Client: The target is a HigA2-like helix-turn-helix domain-containing protein from Pseudomonadota: MIEIEEGSKNVYADLGMADAGDMILKAQLVTKIGELIERRKWSKPQVADALDIPQSELSHILCGHFRSMSKAKMLDYLTKLEET

The starting antibody Fv, numbered sequentially along each chain, is: VH: EVQLQESGPSLVKPSQTLSLTCSVTGDSVPKRLWSWIRKFPGNKLEYMGYITLIGYTFYHPSLKSRISITRDTSKNQHYLQLSSVTTEDTATYYCANTARGYWGEGTLVTVSA VL: DIVLTQSPATLSVTPGDSVSLSCRASQSVLLFLHWYQQKSHESPRLLIKYEYYLQSGIPSRFSGSGSGTDFTLSINSVETEDFGMYFCQQSMTFPYTFGGGTKLEIK

Folding the sequences together gives this model.
Amino acid sequence: MIEIEEGSKNVYADLGMADAGDMILKAQLVTKIGELIERRKWSKPQVADALDIPQSELSHILCGHFRSMSKAKMLDYLTKLEET
Amino acid sequence: EVQLQESGPSLVKPSQTLSLTCSVTGDSVPKRLWSWIRKFPGNKLEYMGYITLIGYTFYHPSLKSRISITRDTSKNQHYLQLSSVTTEDTATYYCANTARGYWGEGTLVTVSA
Amino acid sequence: DIVLTQSPATLSVTPGDSVSLSCRASQSVLLFLHWYQQKSHESPRLLIKYEYYLQSGIPSRFSGSGSGTDFTLSINSVETEDFGMYFCQQSMTFPYTFGGGTKLEIK
């Protein structure tokens, strides 16, 4: 399991975070990225190549470190994955 | 500029196999996901399935027993085969990469005795 | 399968009118809802991706919004070239599905 399931709850609001709504959407987008990778049986090197990023950066994002990453960037990644 | 072009017969008899070719220019077939979509009379669209860059295929459950999507990287083409067709398979067939908004011109295939 | 229900089936307007087209999903598709235009004898044309991202070359009079299950395509001041069919499509869950379409026609 690459990431924590964040589902329909906003744990970030429960912790009083100022950007809670933004964070739950980002968590949902990262979950979708993970599901796409698993369904299509991609390896981390294949995904990193498709996204044109280092494998270490991919692992960082999938482990839940995506707060500074914009939604637009996440959707750009999803586009690249959905076209390959 | 990426261009997709469908080719194949416009008339197919019931029980035969429908075979279509998508020729791609301006992009590399083995680097992308390629899909087939059809539009029935009455404007209903159905996403039939796709083949990924590593060659895995995913098919609409209602077509799973009759559909095959393949590719030939040396010709930069991908293909649709739909076996055991009936008149209900009459539709305009498109090859596409929907994530990038690339669509072929579409080809009408009529299934008739 | 996720069912996308588009309404109205037909929308008759005069150029210059502003319109909204509805697409409702049978379950949440998050932002994975896309809008296409298809004119007679043409291929589908991607207008909006991921609910509200306007595609390159598409006029700014088109916009999209949504709530995960209820989505709207808006056209501010319809022009004569806008008449045709409009389809929504979801990419949240395979098999990917299309709505039944809305025909935008003159008057």

Consultant: All structures and binding effects here come from computation, not measurement.

Client: What does light L31F do?

Consultant: It is far inferior to the start by the score. Light Leu31, in CDR-L1, rests against target Leu25, whereas phenylalanine leaves no reliable model of the complex. The ring may be too bulky for this spot.

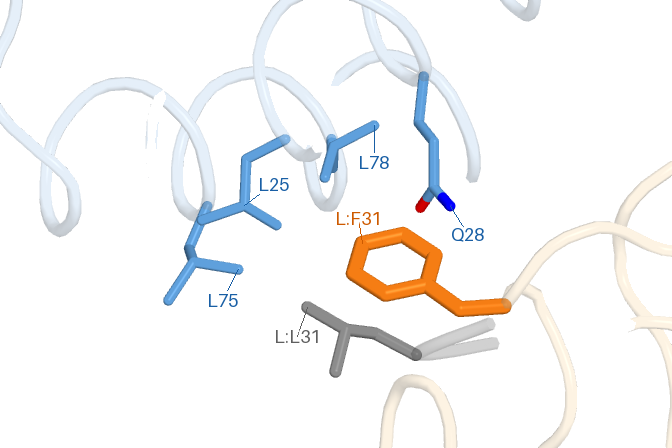
Light L31F near target Leu25, Gln28, Leu75 and Leu78, with the old side chain gray, the new one orange and the target blue. Throughout, dashed lines are the polar contacts of just the one model drawn; the discussion ignores those that don't recur across predictions.

Client: And light L31I + F32L?

Consultant: By the score this design is superior, and it becomes the current lead. Light Ile31 keeps target Leu25 and also reaches Leu75. Light Leu32 retains the phenylalanine's contacts with target Lys32 and Leu78 but gives up Leu29. Compact aliphatic groups seem to suit these leucine-rich helices, though neither mutation can take the credit alone.

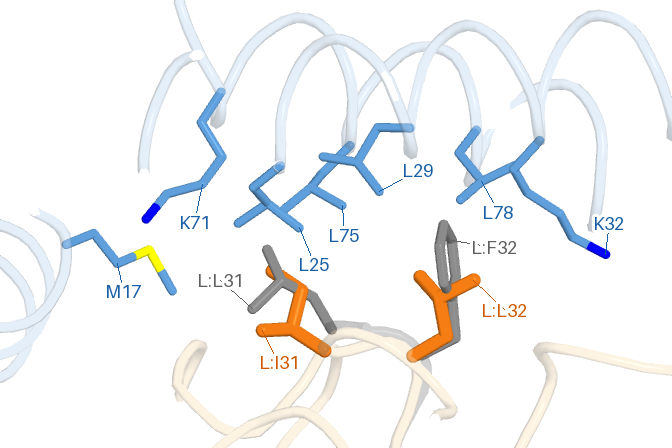
Light L31I + F32L near target Leu25, Leu29, Lys32, Leu75 and Leu78, with the old binder laid onto the new pose.

Client: How about heavy T52D + I54L?

Consultant: The pair is superior by the score and joins the current lead. In CDR-H2, heavy Thr52 only grazes target Arg40 and Thr84, while aspartate forms a salt bridge with Arg40 and a hydrogen bond to Trp42. Heavy Leu54 lies against target Trp42 and Gln46, as isoleucine does. The new polar bonds plausibly explain the gain, even though heavy Tyr50 loses its hydrogen bond to target Arg40.

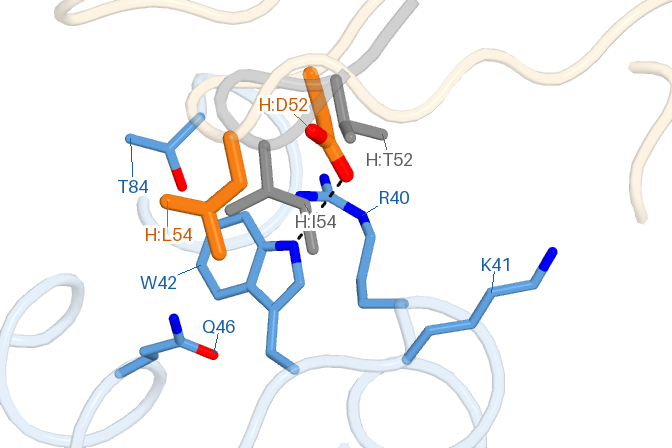
Heavy T52D + I54L near target Arg40, Lys41, Trp42, Gln46 and Thr84.

Client: What happens with light L32D + Y96L?

Consultant: The score rates it far inferior to the current lead. Beforehand, light Leu32 leans on target Lys32, and light Tyr96 in CDR-L3 skims target Leu36 and Arg39. Afterward, no dependable pose emerges. Aspartate might pair with the lysine, but it also puts a charge among leucines. That or the missing tyrosine could be responsible.

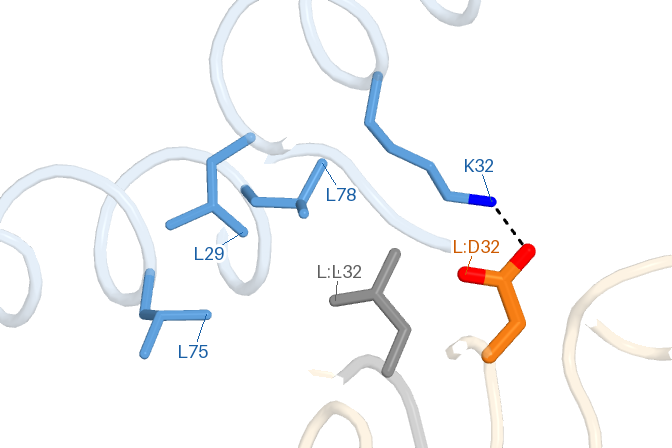
Light L32D near target Leu29, Lys32, Leu75 and Leu78.

Client: What about heavy D52I + light F94E?

Consultant: This design is far inferior by the score. Heavy Ile52 touches target Arg40 and Thr84 but cannot make aspartate's salt bridge or hydrogen bond. Heavy Arg32 and Leu33 also lose their bonds to target Glu83. Light Glu94 turns a faint contact with target Arg39 into a salt bridge, which apparently does not compensate.

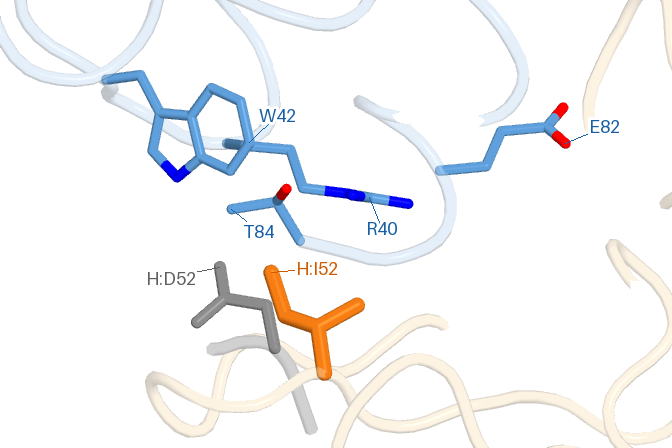
Heavy D52I near target Arg40, Trp42, Glu82 and Thr84.

Client: And heavy L53Y + light L32Y?

Consultant: By the score, it is inferior to the current lead. Heavy Tyr53 repeats leucine's contacts with target Trp42 and Thr84. Light Tyr32 adds target Leu29, Leu78 and a hydrogen bond to the Gln28 backbone, while neighboring light Ile31 loses target Leu75. New salt bridges appear elsewhere too, so the contacts do not readily explain the decline.

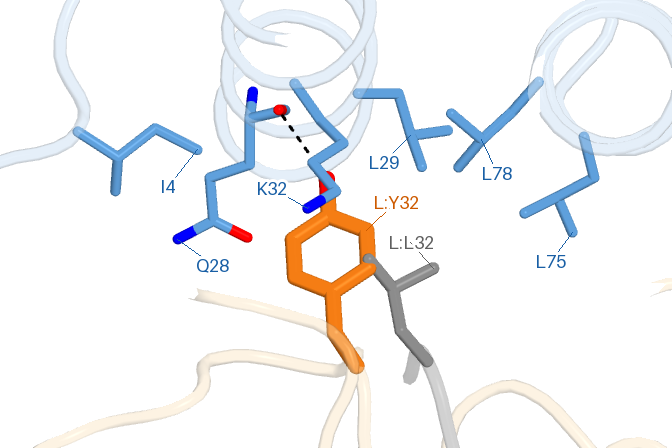
Light L32Y near target Gln28, Leu29, Lys32, Leu75 and Leu78.

Client: How does heavy D52H + light F94L fare?

Consultant: It comes out far inferior by the score. Heavy His52 bonds to the backbone of target Thr84 in place of aspartate's links to Arg40 and Trp42, and heavy Arg32 loses its salt bridge to target Glu83. Light Leu94, like phenylalanine, hardly reaches target Arg39. Both designs that remove heavy Asp52 fall sharply, suggesting it is an anchor, although both also alter light Phe94.

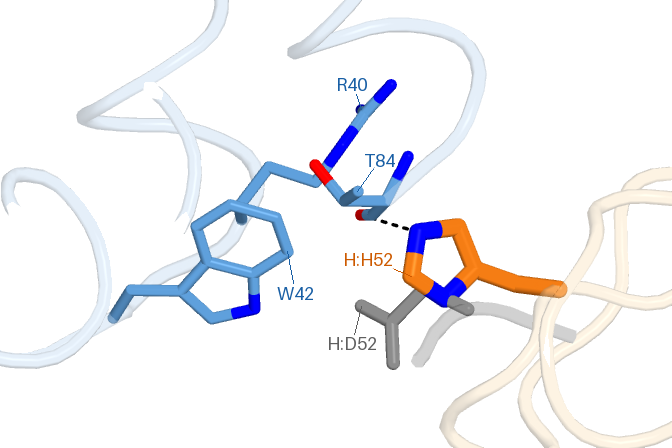
Heavy D52H near target Arg40, Trp42 and Thr84.

Client: What do you make of heavy R32H + F58Q?

Consultant: It is about level by the score, so the current lead stands. In CDR-H1, heavy His32 only brushes target Glu83 and Thr84, where arginine forms a salt bridge with Glu83. Heavy Gln58 drops phenylalanine's contact with target Arg39 and finds no stable replacement. Neither original contact appears essential.

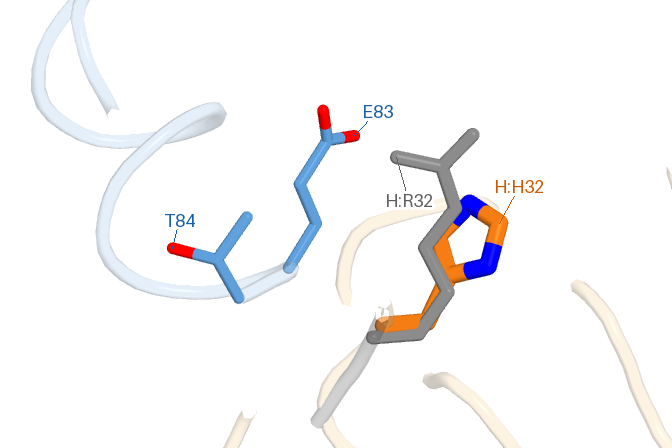
Heavy R32H near target Glu83 and Thr84.

Client: And heavy L53S?

Consultant: Serine is superior by the score, and this design becomes the current lead. It gives up leucine's contact with target Trp42, keeps the backbone-to-backbone hydrogen bond with Thr84, and adds another bond to that residue's backbone. A small hydroxyl side chain seems well matched to the exposed polar groups at this end of the target. Elsewhere, light Tyr96 gains a hydrogen bond to target Glu82 as light Tyr50 loses one.

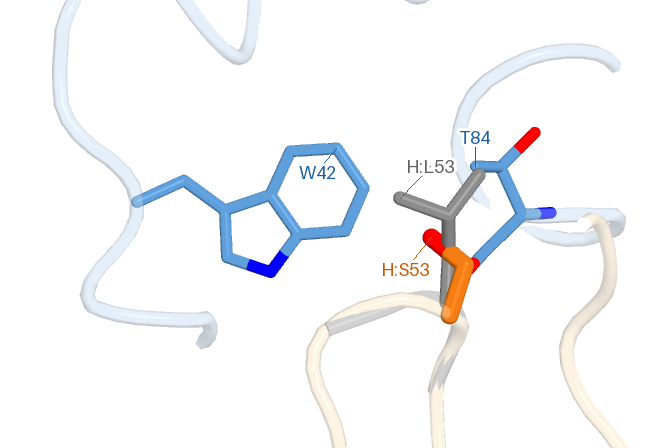
Heavy L53S near target Trp42 and Thr84.

Client: What about heavy L33F + L54E?

Consultant: The result is far inferior by the score. Heavy Phe33 keeps leucine's backbone bond to target Glu83, but its packing shifts from Glu83 and Thr84 to Glu82 and Glu83, and light Tyr96 loses its bond to target Glu82. Heavy Glu54 still touches target Trp42 and now hydrogen-bonds to Gln46. Crowding by the ring, or a charge beside the tryptophan, could be the cost.

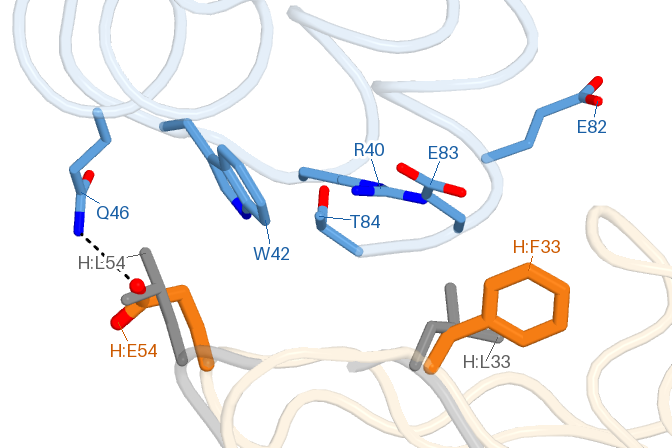
Heavy L33F + L54E near target Trp42, Gln46, Glu82, Glu83 and Thr84.

Client: How does light F94Y compare?

Consultant: The score is essentially unchanged, and the current lead keeps phenylalanine. Light Phe94 sits against target Arg39, whereas tyrosine just grazes Leu36. Heavy Phe58 and light Tyr96 also let go of target Arg39, which suggests that this arginine contributes little.

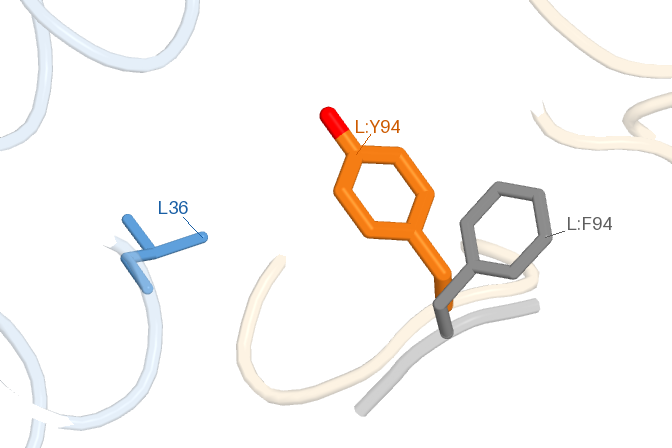
Light F94Y near target Leu36, with the old binder laid onto the new pose.

Client: And light T93V?

Consultant: It ties by the score and is not kept. Light Thr93 in CDR-L3 scarcely meets target Lys32, and the similarly sized valine makes no lasting contact. The hydroxyl probably has little to do here.

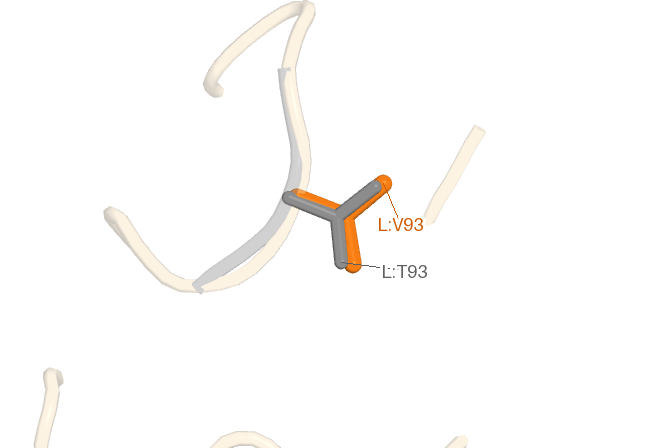
Light T93V, with the old binder laid onto the new pose and no target residue close enough to draw.

Client: What comes of heavy R100L + light M92R?

Consultant: That design is inferior by the score. In CDR-H3, heavy Leu100 still touches target Glu83 but lacks arginine's salt bridge. Light Arg92 keeps methionine's backbone hydrogen bond to target Lys32 and gains a salt bridge with Glu35, yet brings its positive charge close to that lysine. Either the repulsion or the lost bridge might account for the drop.

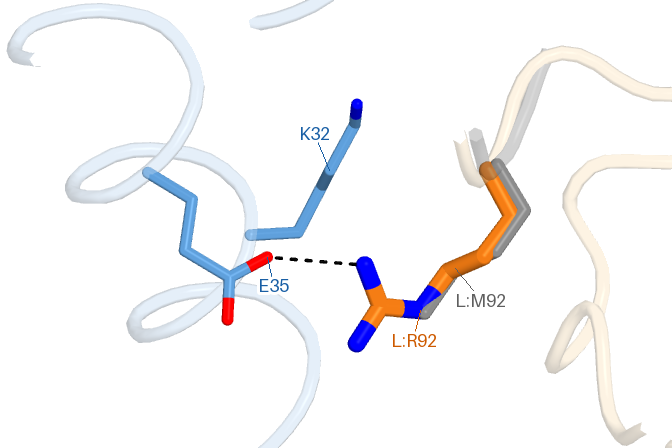
Light M92R near target Lys32 and Glu35.

Client: And heavy R100V on its own?

Consultant: It is on a par by the score, leaving the current lead in place. Valine also touches target Glu83 without a salt bridge, so the bridge looks dispensable. That points toward light Arg92 as the previous design's problem, although valine and leucine need not behave alike.

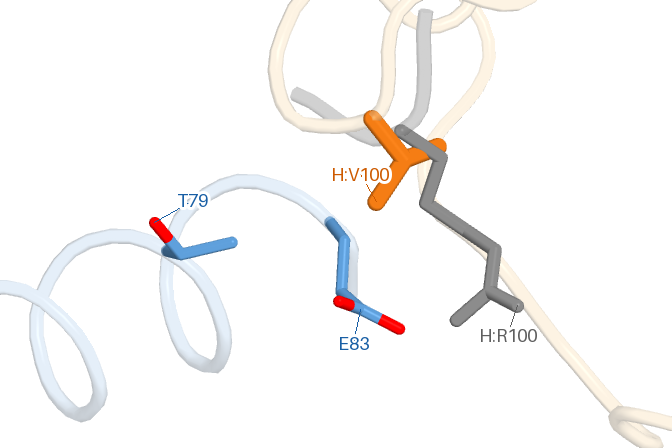
Heavy R100V near target Thr79 and Glu83.

Client: What about heavy Y50R + light F94W?

Consultant: By the score it is comparable, and neither mutation is kept. Heavy Arg50 trades tyrosine's packing on target Arg40 for a salt bridge with Glu82. Light Trp94 makes less contact with target Arg39 than phenylalanine does, and light Tyr96 loses its bond there. The gains and losses may cancel.

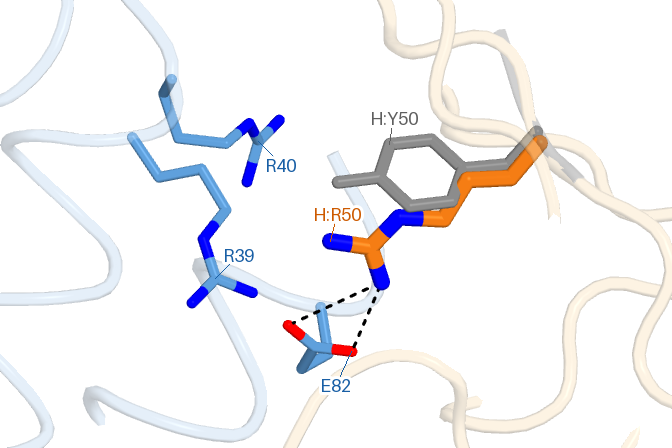
Heavy Y50R near target Arg39, Arg40 and Glu82.

Client: And heavy Y56Q + A99K?

Consultant: The score marks this pair as inferior. Heavy Gln56 swaps tyrosine's packing on target Lys41 and Trp42 for a hydrogen bond to the Arg40 backbone. Heavy Lys99 forms a salt bridge with target Glu82 but loses alanine's contact with Glu83. Heavy Arg32 also parts from target Glu83, and light Lys49 from target Thr79. Lost aromatic packing or a poorly fitting lysine could explain it.

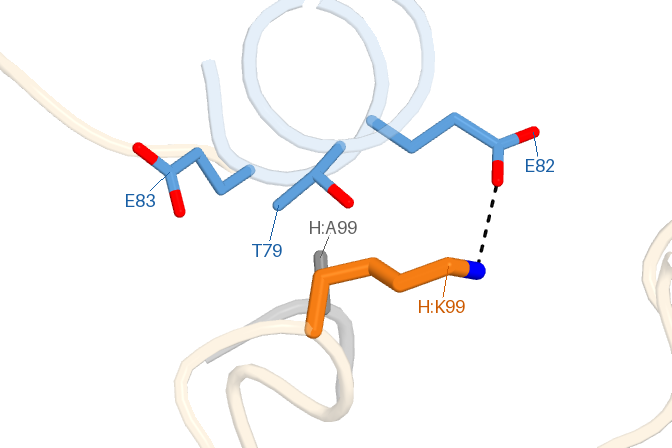
Heavy A99K near target Thr79, Glu82 and Glu83, with the old binder laid onto the new pose.

Client: How does light Y96R do?

Consultant: It is much the same by the score and is not adopted. Light Tyr96 hydrogen-bonds to target Arg39 and Glu82, while arginine makes a salt bridge with Glu82 alone. Heavy Phe58 also slips off target Arg39. The exchange looks roughly even.

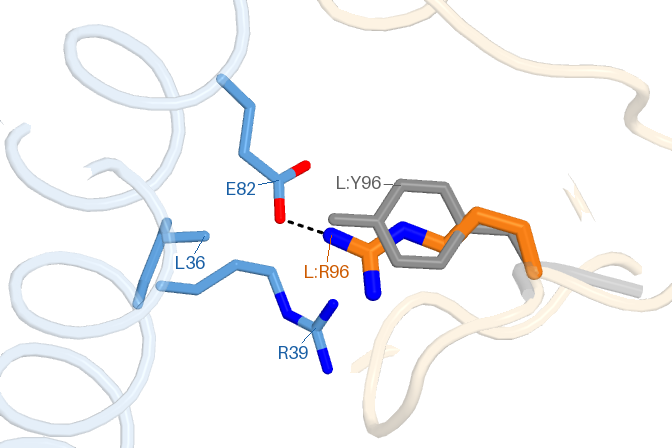
Light Y96R near target Leu36, Arg39 and Glu82.

Client: Which design is best overall?

Consultant: The one carrying light L31I + F32L and heavy T52D + L53S + I54L. It is far superior to the start by the score, and its interface is predicted with confidence. Its sequence is: VH: EVQLQESGPSLVKPSQTLSLTCSVTGDSVPKRLWSWIRKFPGNKLEYMGYIDSLGYTFYHPSLKSRISITRDTSKNQHYLQLSSVTTEDTATYYCANTARGYWGEGTLVTVSA VL: DIVLTQSPATLSVTPGDSVSLSCRASQSVLILLHWYQQKSHESPRLLIKYEYYLQSGIPSRFSGSGSGTDFTLSINSVETEDFGMYFCQQSMTFPYTFGGGTKLEIK

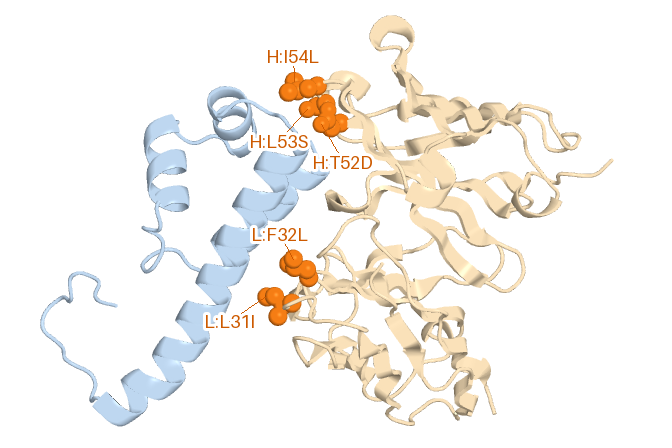
The whole final complex, with the target pale blue, the binder pale orange and side chains that differ from the start as orange spheres.

Client: So what does this target want from a binder?

Consultant: Around target Arg40 and Trp42, the predictions favor aspartate at heavy 52, with hydrophobic support from heavy Leu54 and Tyr56. At target Glu83 and Thr84, they favor backbone hydrogen bonds from heavy Leu33 and a small, polar heavy Ser53, with heavy Asn97 and Ala99 alongside. Against target Leu75 and Lys32, they favor aliphatic side chains at light 31 and 32, while light Lys49, Tyr50 and Tyr53 cover target Leu75 and Thr79.

They argue against phenylalanine at light 31. Less certainly, since these come from paired mutations, they discourage replacing heavy Asp52, adding bulk at heavy 33 or 99, and placing an acid at light 32 or heavy 54 or an arginine at light 92. Heavy 32, 58 and 100 and light 93 and 94 appear more tolerant. No design that adds a salt bridge to target Glu35, Arg39 or Glu82 improves on the current lead, so the charge pairing the predictions support best is with target Arg40.